# Changing a minibinder against a bacterial GlcNAc-PI de-N-acetylase

Target, GlcNAc-PI de-N-acetylase: MIILVIAPHPDDETIGAGGAIARHIARGDEVSWCIVTEGHTPFWSEDTLVKARQQIDAVGAFFGFKNVYRLGFPSVKLNAVPHMDLCNAFQGVIDEVRPDVVYTTSRNDANLDHRIVHDCTLVATRPLPDNTVRRVLSYEIGYTRYFGAPSGAAAFQPNVFVDISAHLEKKLDAMRLYETELRQMPHPRCVDSIRLLAQERGLCVGYAAAECFELIRELVNN

Starting binder, 63 residues: GKMTAEQLKEFIEKESKKAEDNQMIQLLEAMKKDVEKYEEEGKEEYLDYANLIKDIVIRNFLQ

This is the structural model for those sequences.
Amino acid sequence: MIILVIAPHPDDETIGAGGAIARHIARGDEVSWCIVTEGHTPFWSEDTLVKARQQIDAVGAFFGFKNVYRLGFPSVKLNAVPHMDLCNAFQGVIDEVRPDVVYTTSRNDANLDHRIVHDCTLVATRPLPDNTVRRVLSYEIGYTRYFGAPSGAAAFQPNVFVDISAHLEKKLDAMRLYETELRQMPHPRCVDSIRLLAQERGLCVGYAAAECFELIRELVNN
Amino acid sequence: GKMTAEQLKEFIEKESKKAEDNQMIQLLEAMKKDVEKYEEEGKEEYLDYANLIKDIVIRNFLQ
Repeated sequence: MIILVIAPHPDDETIGAGGAIARHIARGDEVSWCIVTEGHTPFWSEDTLVKARQQIDAVGAFFGFKNVYRLGFPSVKLNAVPHMDLCNAFQGVIDEVRPDVVYTTSRNDANLDHRIVHDCTLVATRPLPDNTVRRVLSYEIGYTRYFGAPSGAAAFQPNVFVDISAHLEKKLDAMRLYETELRQMPHPRCVDSIRLLAQERGLCVGYAAAECFELIRELVNN
Repeated sequence: GKMTAEQLKEFIEKESKKAEDNQMIQLLEAMKKDVEKYEEEGKEEYLDYANLIKDIVIRNFLQ
């Protein structure tokens, strides 16, 4: 299968879908990675931007993505980018990749960049006649949805559970490559917290570890 | 343990000669770039990151 994983920021793909990514690649699927945003000065130093590039390269090499697309939109400022420009950029990646499956962030998130990326993904995956996309899945960024109350938003209701028991350690090693993004327990962005969440999700469905997703839409070919 | 820049260069050379996995080969190249940056700029963070990649290579490809 041809898989596209869309991440608003570097590390979102690993936190939300790192086990599923490792599983796809181990099964012989072609996985491409679309990174929507990047840091920008003066809010990030030049040294921070160089380090972020190195970490993206290391994570890309470690997973074995077929292609990495860096769209270069400004992190935490997607609300200032014309929606048409974002949707056109997403469409350009989808047209080149021709994916069967697209992973995007859940809309149930306090982070506005995540909600915008979700909405742009849905526009770019509209089931028009030449569309290749058969499944659209949303992933959660673990604990970040608890940082604020969703204003009337539907809860993340996972209905797809991927057994990542054989891939959990690879997910955690990928997260270790994002060393500047890691925090210490009890922060939700640490190796121990990410392991605990995967194990908790696994217990819900009888796996040692799982990642869970919301199935947005599936089109079944004859 | 943490390797010096010289020890990392020896590790990279040794493992590059026998690596068959494309992911491992690319990680070894990333380590090489970090060691070169360390030698060029003197920032310990490059050496630390190269060692982090080394630990991941050992854990995922050599064990």

The site spans two mostly helical stretches of the target, D47 to G64 and D173 to E179, where nonpolar A58, A61, F62 and L177 lie among charged and polar residues. The binder faces it with helix 2, helix 3 and the loop between them.

All structures and shifts in binding described here come from computation, not experiment. Each round modifies the parent, the best design so far.

## Round 1: K37H, Y46E, L52F, N60D

Binder K37 (helix 2) and Y46 (helix 3) graze target Q54. Further along helix 3, L52 rests on target R176, while N60 meets target F62 and hydrogen-bonds to target D173.

The set is predicted to be strongly deleterious. No reliable pose emerges, but an aspartate at 60 would plausibly repel target D173.

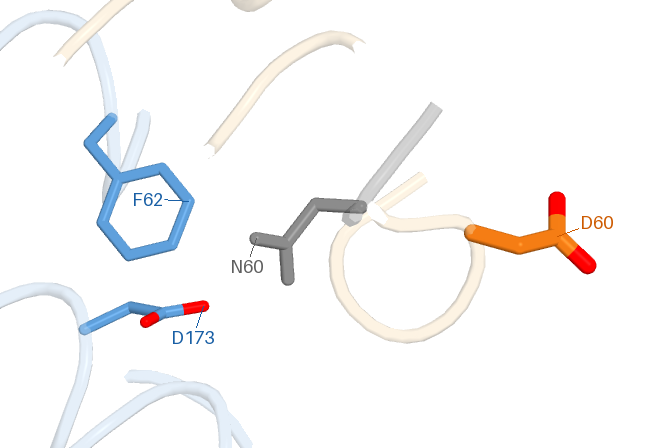
N60D overlaid on the parent's pose near target F62 and D173, with the old side chain gray, the new one orange and target residues blue. Only one of the repeated predictions is pictured each time, with dashes for its possible hydrogen bonds; only those that persist from model to model count as bonds in the text.

## Round 2: Q23N, E45M

Binder Q23 (helix 2) lies against target G64, and E45 (helix 3) brushes target K51.

The pair is predicted to be neutral, so the parent stays. N23 only skims target A61 through G64, while M45 settles against target K51; a small loss and a small gain may cancel.

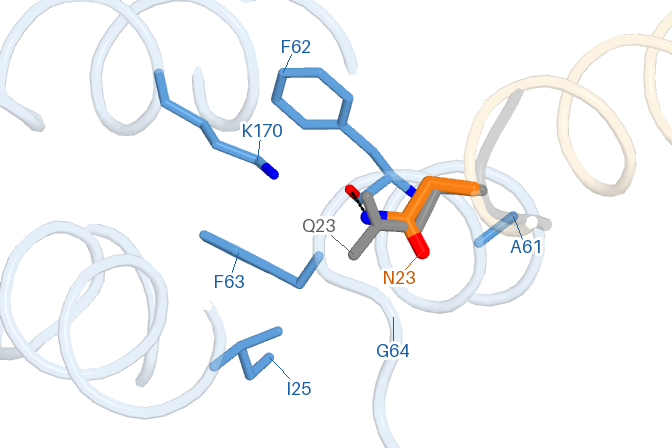
Q23N beside target A61, F62, F63 and G64.

## Round 3: L27M, K43R, E45D, I53T

Binder L27 (helix 2) covers target A61 and F62, and loop residue K43 forms a salt bridge with target D47. On helix 3, E45 and I53 lightly touch target K51 and L177, respectively.

The variant underperforms badly in silico and cannot be placed with confidence. Disturbed nonpolar packing at 27 and 53 is one possible cause.

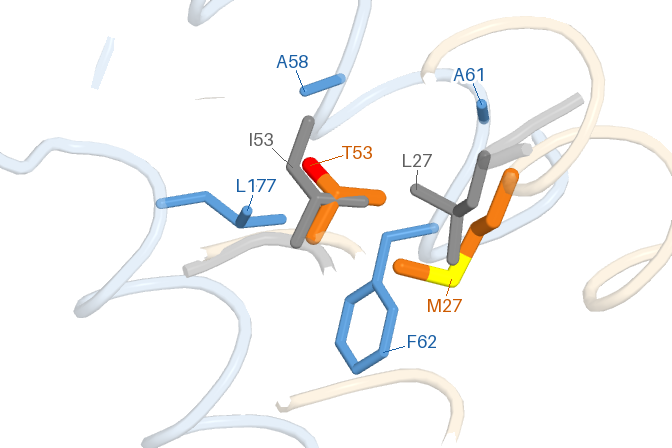
L27M and I53T with target A58, A61, F62 and L177.

## Round 4: L27E, K37R, L52F, R59M

Binder L27 sits on target A61 and F62, K37 grazes target Q54, and L52 meets target R176. R59 (helix 3) pairs with target D173, close to the like-charged target R176.

The modelled interface deteriorates sharply, leaving no dependable pose. Putting a carboxylate on a nonpolar patch and removing a salt bridge are both likely costs.

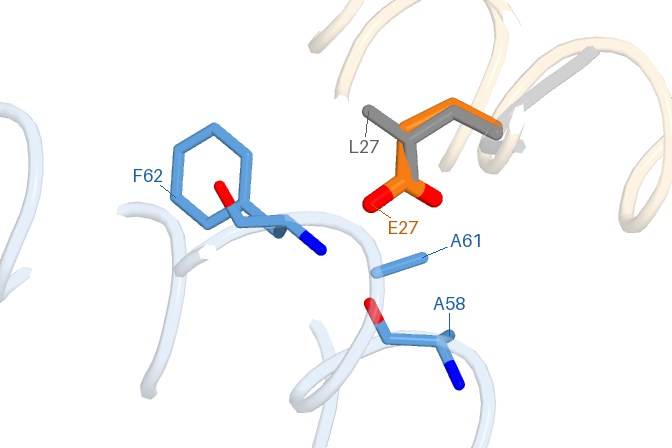
L27E overlaid on the parent's pose near target A58, A61 and F62.

## Round 5: Q26N, L27D, Y46A, R59T

Binder Q26 (helix 2) and L27 share target A61, with L27 also reaching target F62. Y46 brushes target Q54, and R59 bridges to target D173.

These changes are predicted to be highly deleterious. The pose is uncertain, but as in round 4, an acid at 27 and the loss of R59 are suspects.

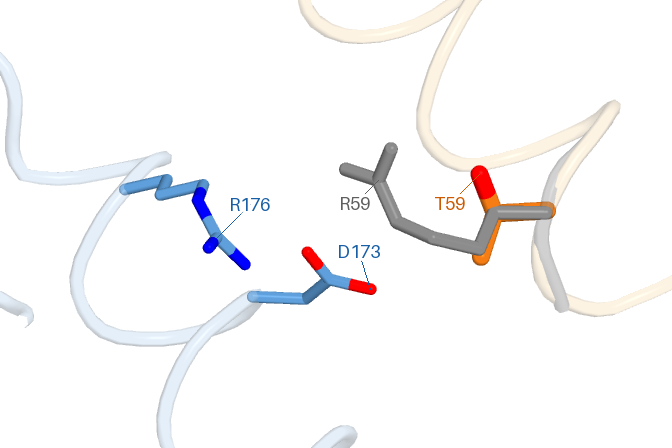
R59T overlaid on the parent's pose near target D173 and R176.

## Round 6: Q23I, Y49S, I53Y, I56Y

Binder Q23 contacts target G64. On helix 3, Y49 spans target Q55, A58, L177 and E179 and hydrogen-bonds to the L177 backbone. I53 grazes that leucine, and I56 nestles among target F62, D173 and L177.

In silico, the variant greatly underperforms, with no trustworthy placement. Serine probably leaves a gap at 49, and the new tyrosines may crowd target L177.

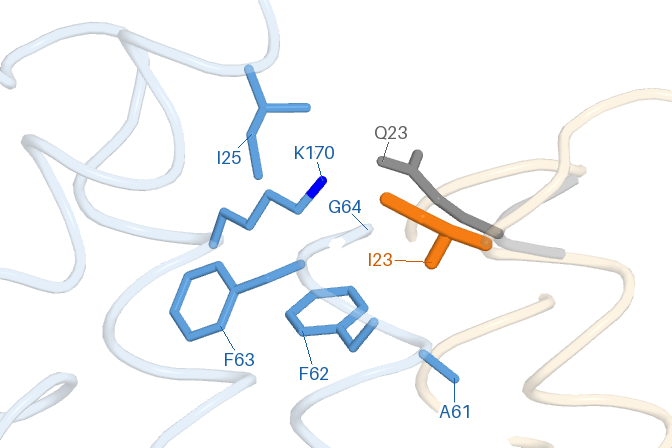
Q23I overlaid on the parent's pose near target A61 through G64.

## Round 7: E45K, I56A, R59E, N60Q

Binder E45 skims target K51. I56, R59 and N60 converge on target D173, with I56 and N60 also covering target F62.

The modelled interface deteriorates severely. Without a credible pose, the reasons are conjecture: alanine removes nonpolar bulk, and both charge reversals could bring like charges together.

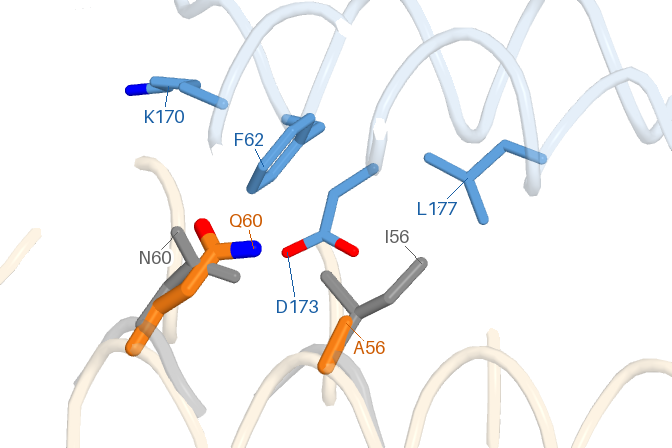
N60Q and I56A overlaid on the parent's pose near target F62, D173 and L177.

## Round 8: Q23N, E45M, Y49F, L52T

Binder Q23 meets target G64, E45 brushes target K51, and L52 leans on target R176. Y49 lies between the two target stretches, hydrogen-bonded to the backbone of target L177.

The modelled interface improves, and this variant becomes the parent. F49 loses the hydrogen bond but adds target K51 and Q54 to its packing. T52 contacts target L177 and hydrogen-bonds to target E179. N23 rests on target A61, M45 and K43 pack against target D47, and binder D34 gains a hydrogen bond to target Q54.

Since Q23N with E45M was neutral, the benefit probably involves 49 or 52. Phenylalanine may seat more freely without a hydroxyl, while threonine offers one to a carboxylate.

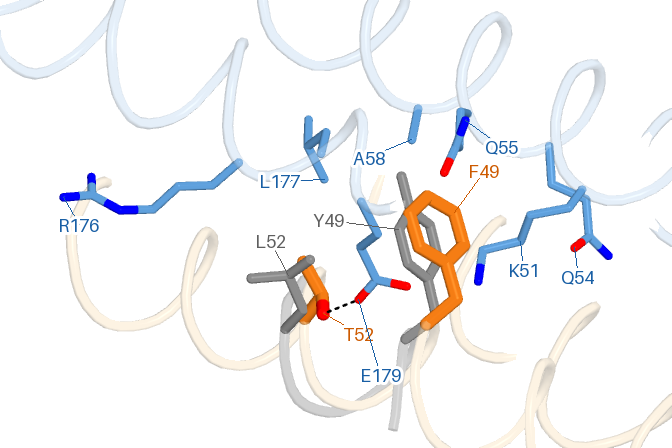
Y49F and L52T among target K51, Q54, L177 and E179.

## Round 9: K37R, K43H, Y46V, R59H

Binder K37 grazes target Q54, and Y46 now covers target V50 and Q54. K43 and R59 form salt bridges with target D47 and D173, respectively.

The combination is predicted to be strongly deleterious. R37, H43 and V46 make only glancing contacts, and H59 hydrogen-bonds to target D173. Losing both salt bridges and the ring at 46 probably accounts for the drop.

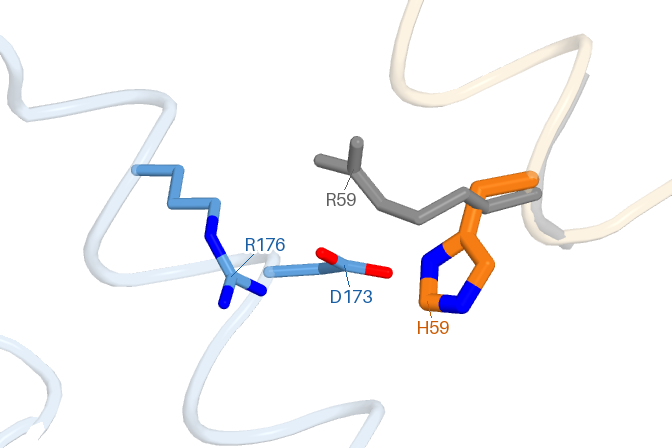
R59H beside target D173 and R176.

## Round 10: Y46H, F49V, R59E, N60V

Binder Y46 lies on target V50 and Q54, F49 spans both target stretches, and R59 and N60 engage target D173.

The variant underperforms by a wide margin in silico, and its pose is unresolved. Valine may be too small at 49, and E59 would face an acid.

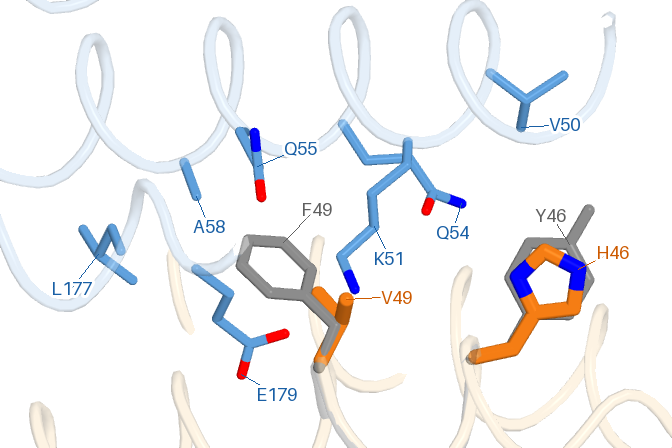
F49V and Y46H overlaid on the parent's pose near target V50, Q54 and L177.

## Round 11: Q26K, D34S

On helix 2, binder Q26 rests on target A61 and D34 hydrogen-bonds to target Q54.

This pair is predicted to be beneficial and is carried forward. K26 still meets target A61, while S34 only brushes target Q54, so the contacts do not explain the gain.

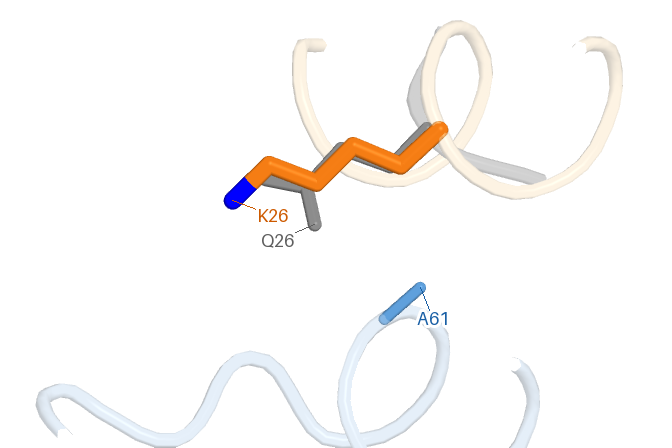
Q26K beside target A61.

## Round 12: A30V, K37E, Y46F, F61Y

Binder A30 (helix 2) and F61 (helix 3) make no consistent contact. K37 skims target V50 and Q54, and Y46 packs against both.

The variant outperforms the parent in silico and replaces it. V30 reaches target Q54, D57 and A58, and F46 spreads over target D47, V50, K51 and Q54. E37 meets target V50, though near the like-charged target D47, and Y61 grazes target F62. Elsewhere, S34 hydrogen-bonds to target Q54, T52 gains packing on target E179, and K43 loses packing on target D47. Broader nonpolar coverage at 30 and 46 is a likely contributor, although no change is isolated.

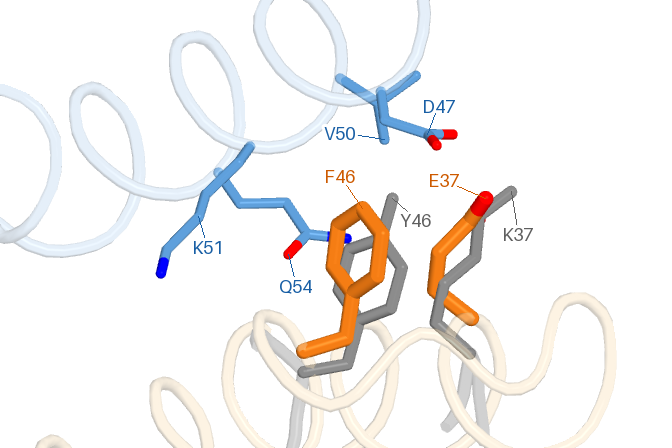
Y46F and K37E with target D47, V50, K51 and Q54.

## Round 13: L27D, E37M, F46W, T52S

Binder L27 covers target A58, A61 and F62. E37 and F46 share target V50, and T52 hydrogen-bonds to target E179.

The modelled interface deteriorates steeply, with no convincing pose. An acid at 27 is again suspect, and tryptophan may be too large at 46.

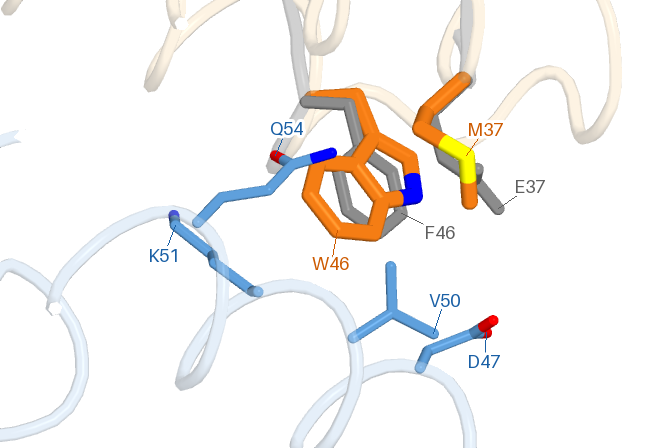
F46W and E37M overlaid on the parent's pose near target D47, V50, K51 and Q54.

## Round 14: K43Y, I56Y

Binder K43 pairs with target D47, and I56 sits among target F62, D173 and L177.

Together the changes are predicted to be highly deleterious. Y43 touches target D47 without a salt bridge. Y56 keeps its neighbours and adds a hydrogen bond to the backbone of target D173, but L27 loses packing on target F62, as does T52 on target E179. The bulkier ring may wedge the surfaces apart, compounding the lost charge pair.

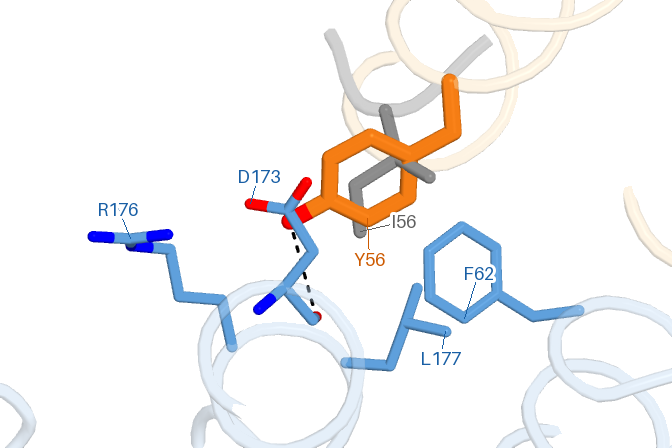
I56Y among target F62, D173, R176 and L177.

## Round 15: M45V, I56V, R59Q, N60A

Binder M45 lies on target D47 and K51, with a backbone hydrogen bond to the latter. I56, R59 and N60 all contact target D173.

This variant underperforms in silico. V45 retains only packing on target K51. V56 and A60 still meet target F62, but target D173 is left with a faint touch from Q59, suggesting that the shorter side chains give up useful polar contacts.

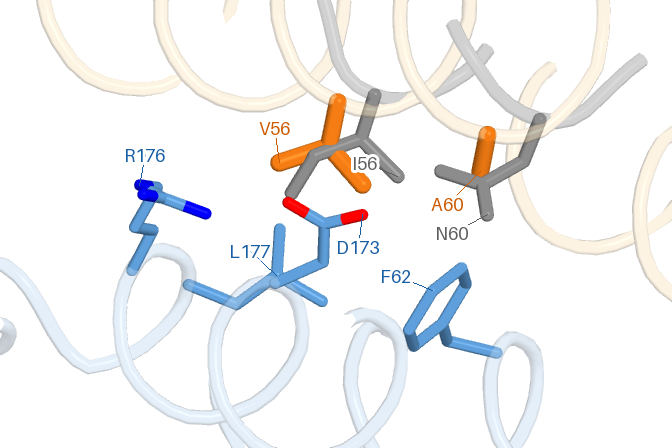
I56V and N60A with target F62, D173, R176 and L177.

## Round 16: L27M, E37L, F49L, I56K

Binder L27 and I56 share target F62, E37 meets target V50, and F49 stretches from target K51 across to target L177 and E179.

The set is predicted to be severely deleterious, and no clear placement results. Burying a lysine at 56 and removing the ring at 49 could each be costly.

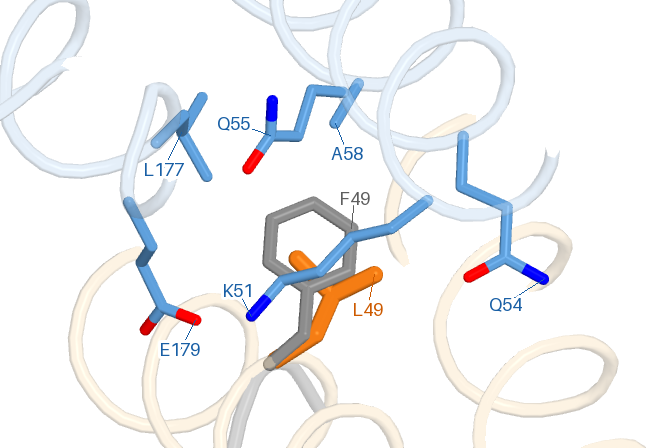
F49L overlaid on the parent's pose near target K51, Q54, Q55, L177 and E179.

## Round 17: N23D, F46V, N60V, Y61R

Binder N23 rests on target A61, and F46 covers target D47, V50, K51 and Q54. N60 hydrogen-bonds to target D173, and Y61 brushes target F62.

The modelled interface deteriorates greatly. D23 gains a salt bridge with target K170, but V46 keeps only target Q54, V60 loses the hydrogen bond, and R61 has no lasting contact. L27, V30 and S34 also lose contacts. These losses apparently outweigh the new bridge and some added packing along helix 3.

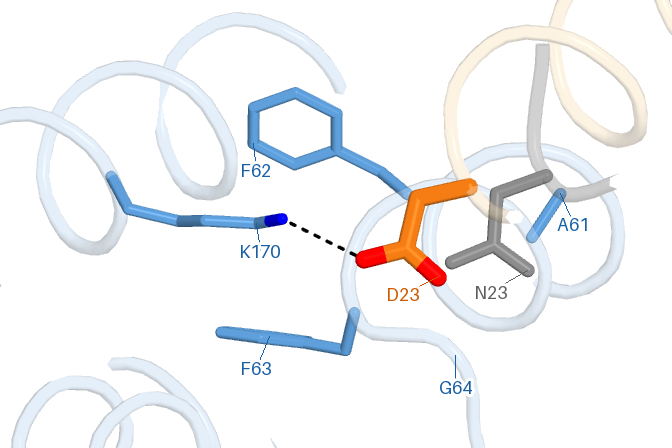
N23D near target A61, F62 and K170.

## The resulting design

The round 12 variant is the best overall and far outperforms the start in silico. It carries Q23N, E45M, Y49F and L52T from round 8, Q26K and D34S from round 11, and A30V, K37E, Y46F and F61Y from round 12.

Final sequence: GKMTAEQLKEFIEKESKKAEDNNMIKLLEVMKKSVEEYEEEGKEMFLDFANTIKDIVIRNYLQ

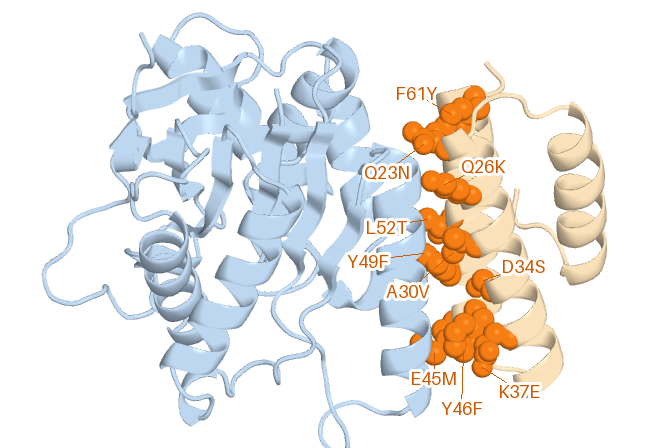
The final complex, with the target pale blue, the binder pale orange and side chains that differ from the start as orange spheres.

## What this target wants from a binder

The predictions favor a nonpolar centre: leucine at binder position 27 and isoleucine at 56 around target F62, valine at 30 against target A58, and phenylalanines at 46 and 49 along target K51 and Q54, the latter ring also reaching target L177.

Around that centre, they favor matched polar partners: K43 for target D47, S34 for target Q54, T52 for target E179, and R59 with N60 for target D173.

They disfavor acids at 27, 59 or 60, small side chains at 46 or 49, tyrosine or lysine at 56, and loss of the salt bridges at either end. Every round combines changes, so each single-position preference remains an inference.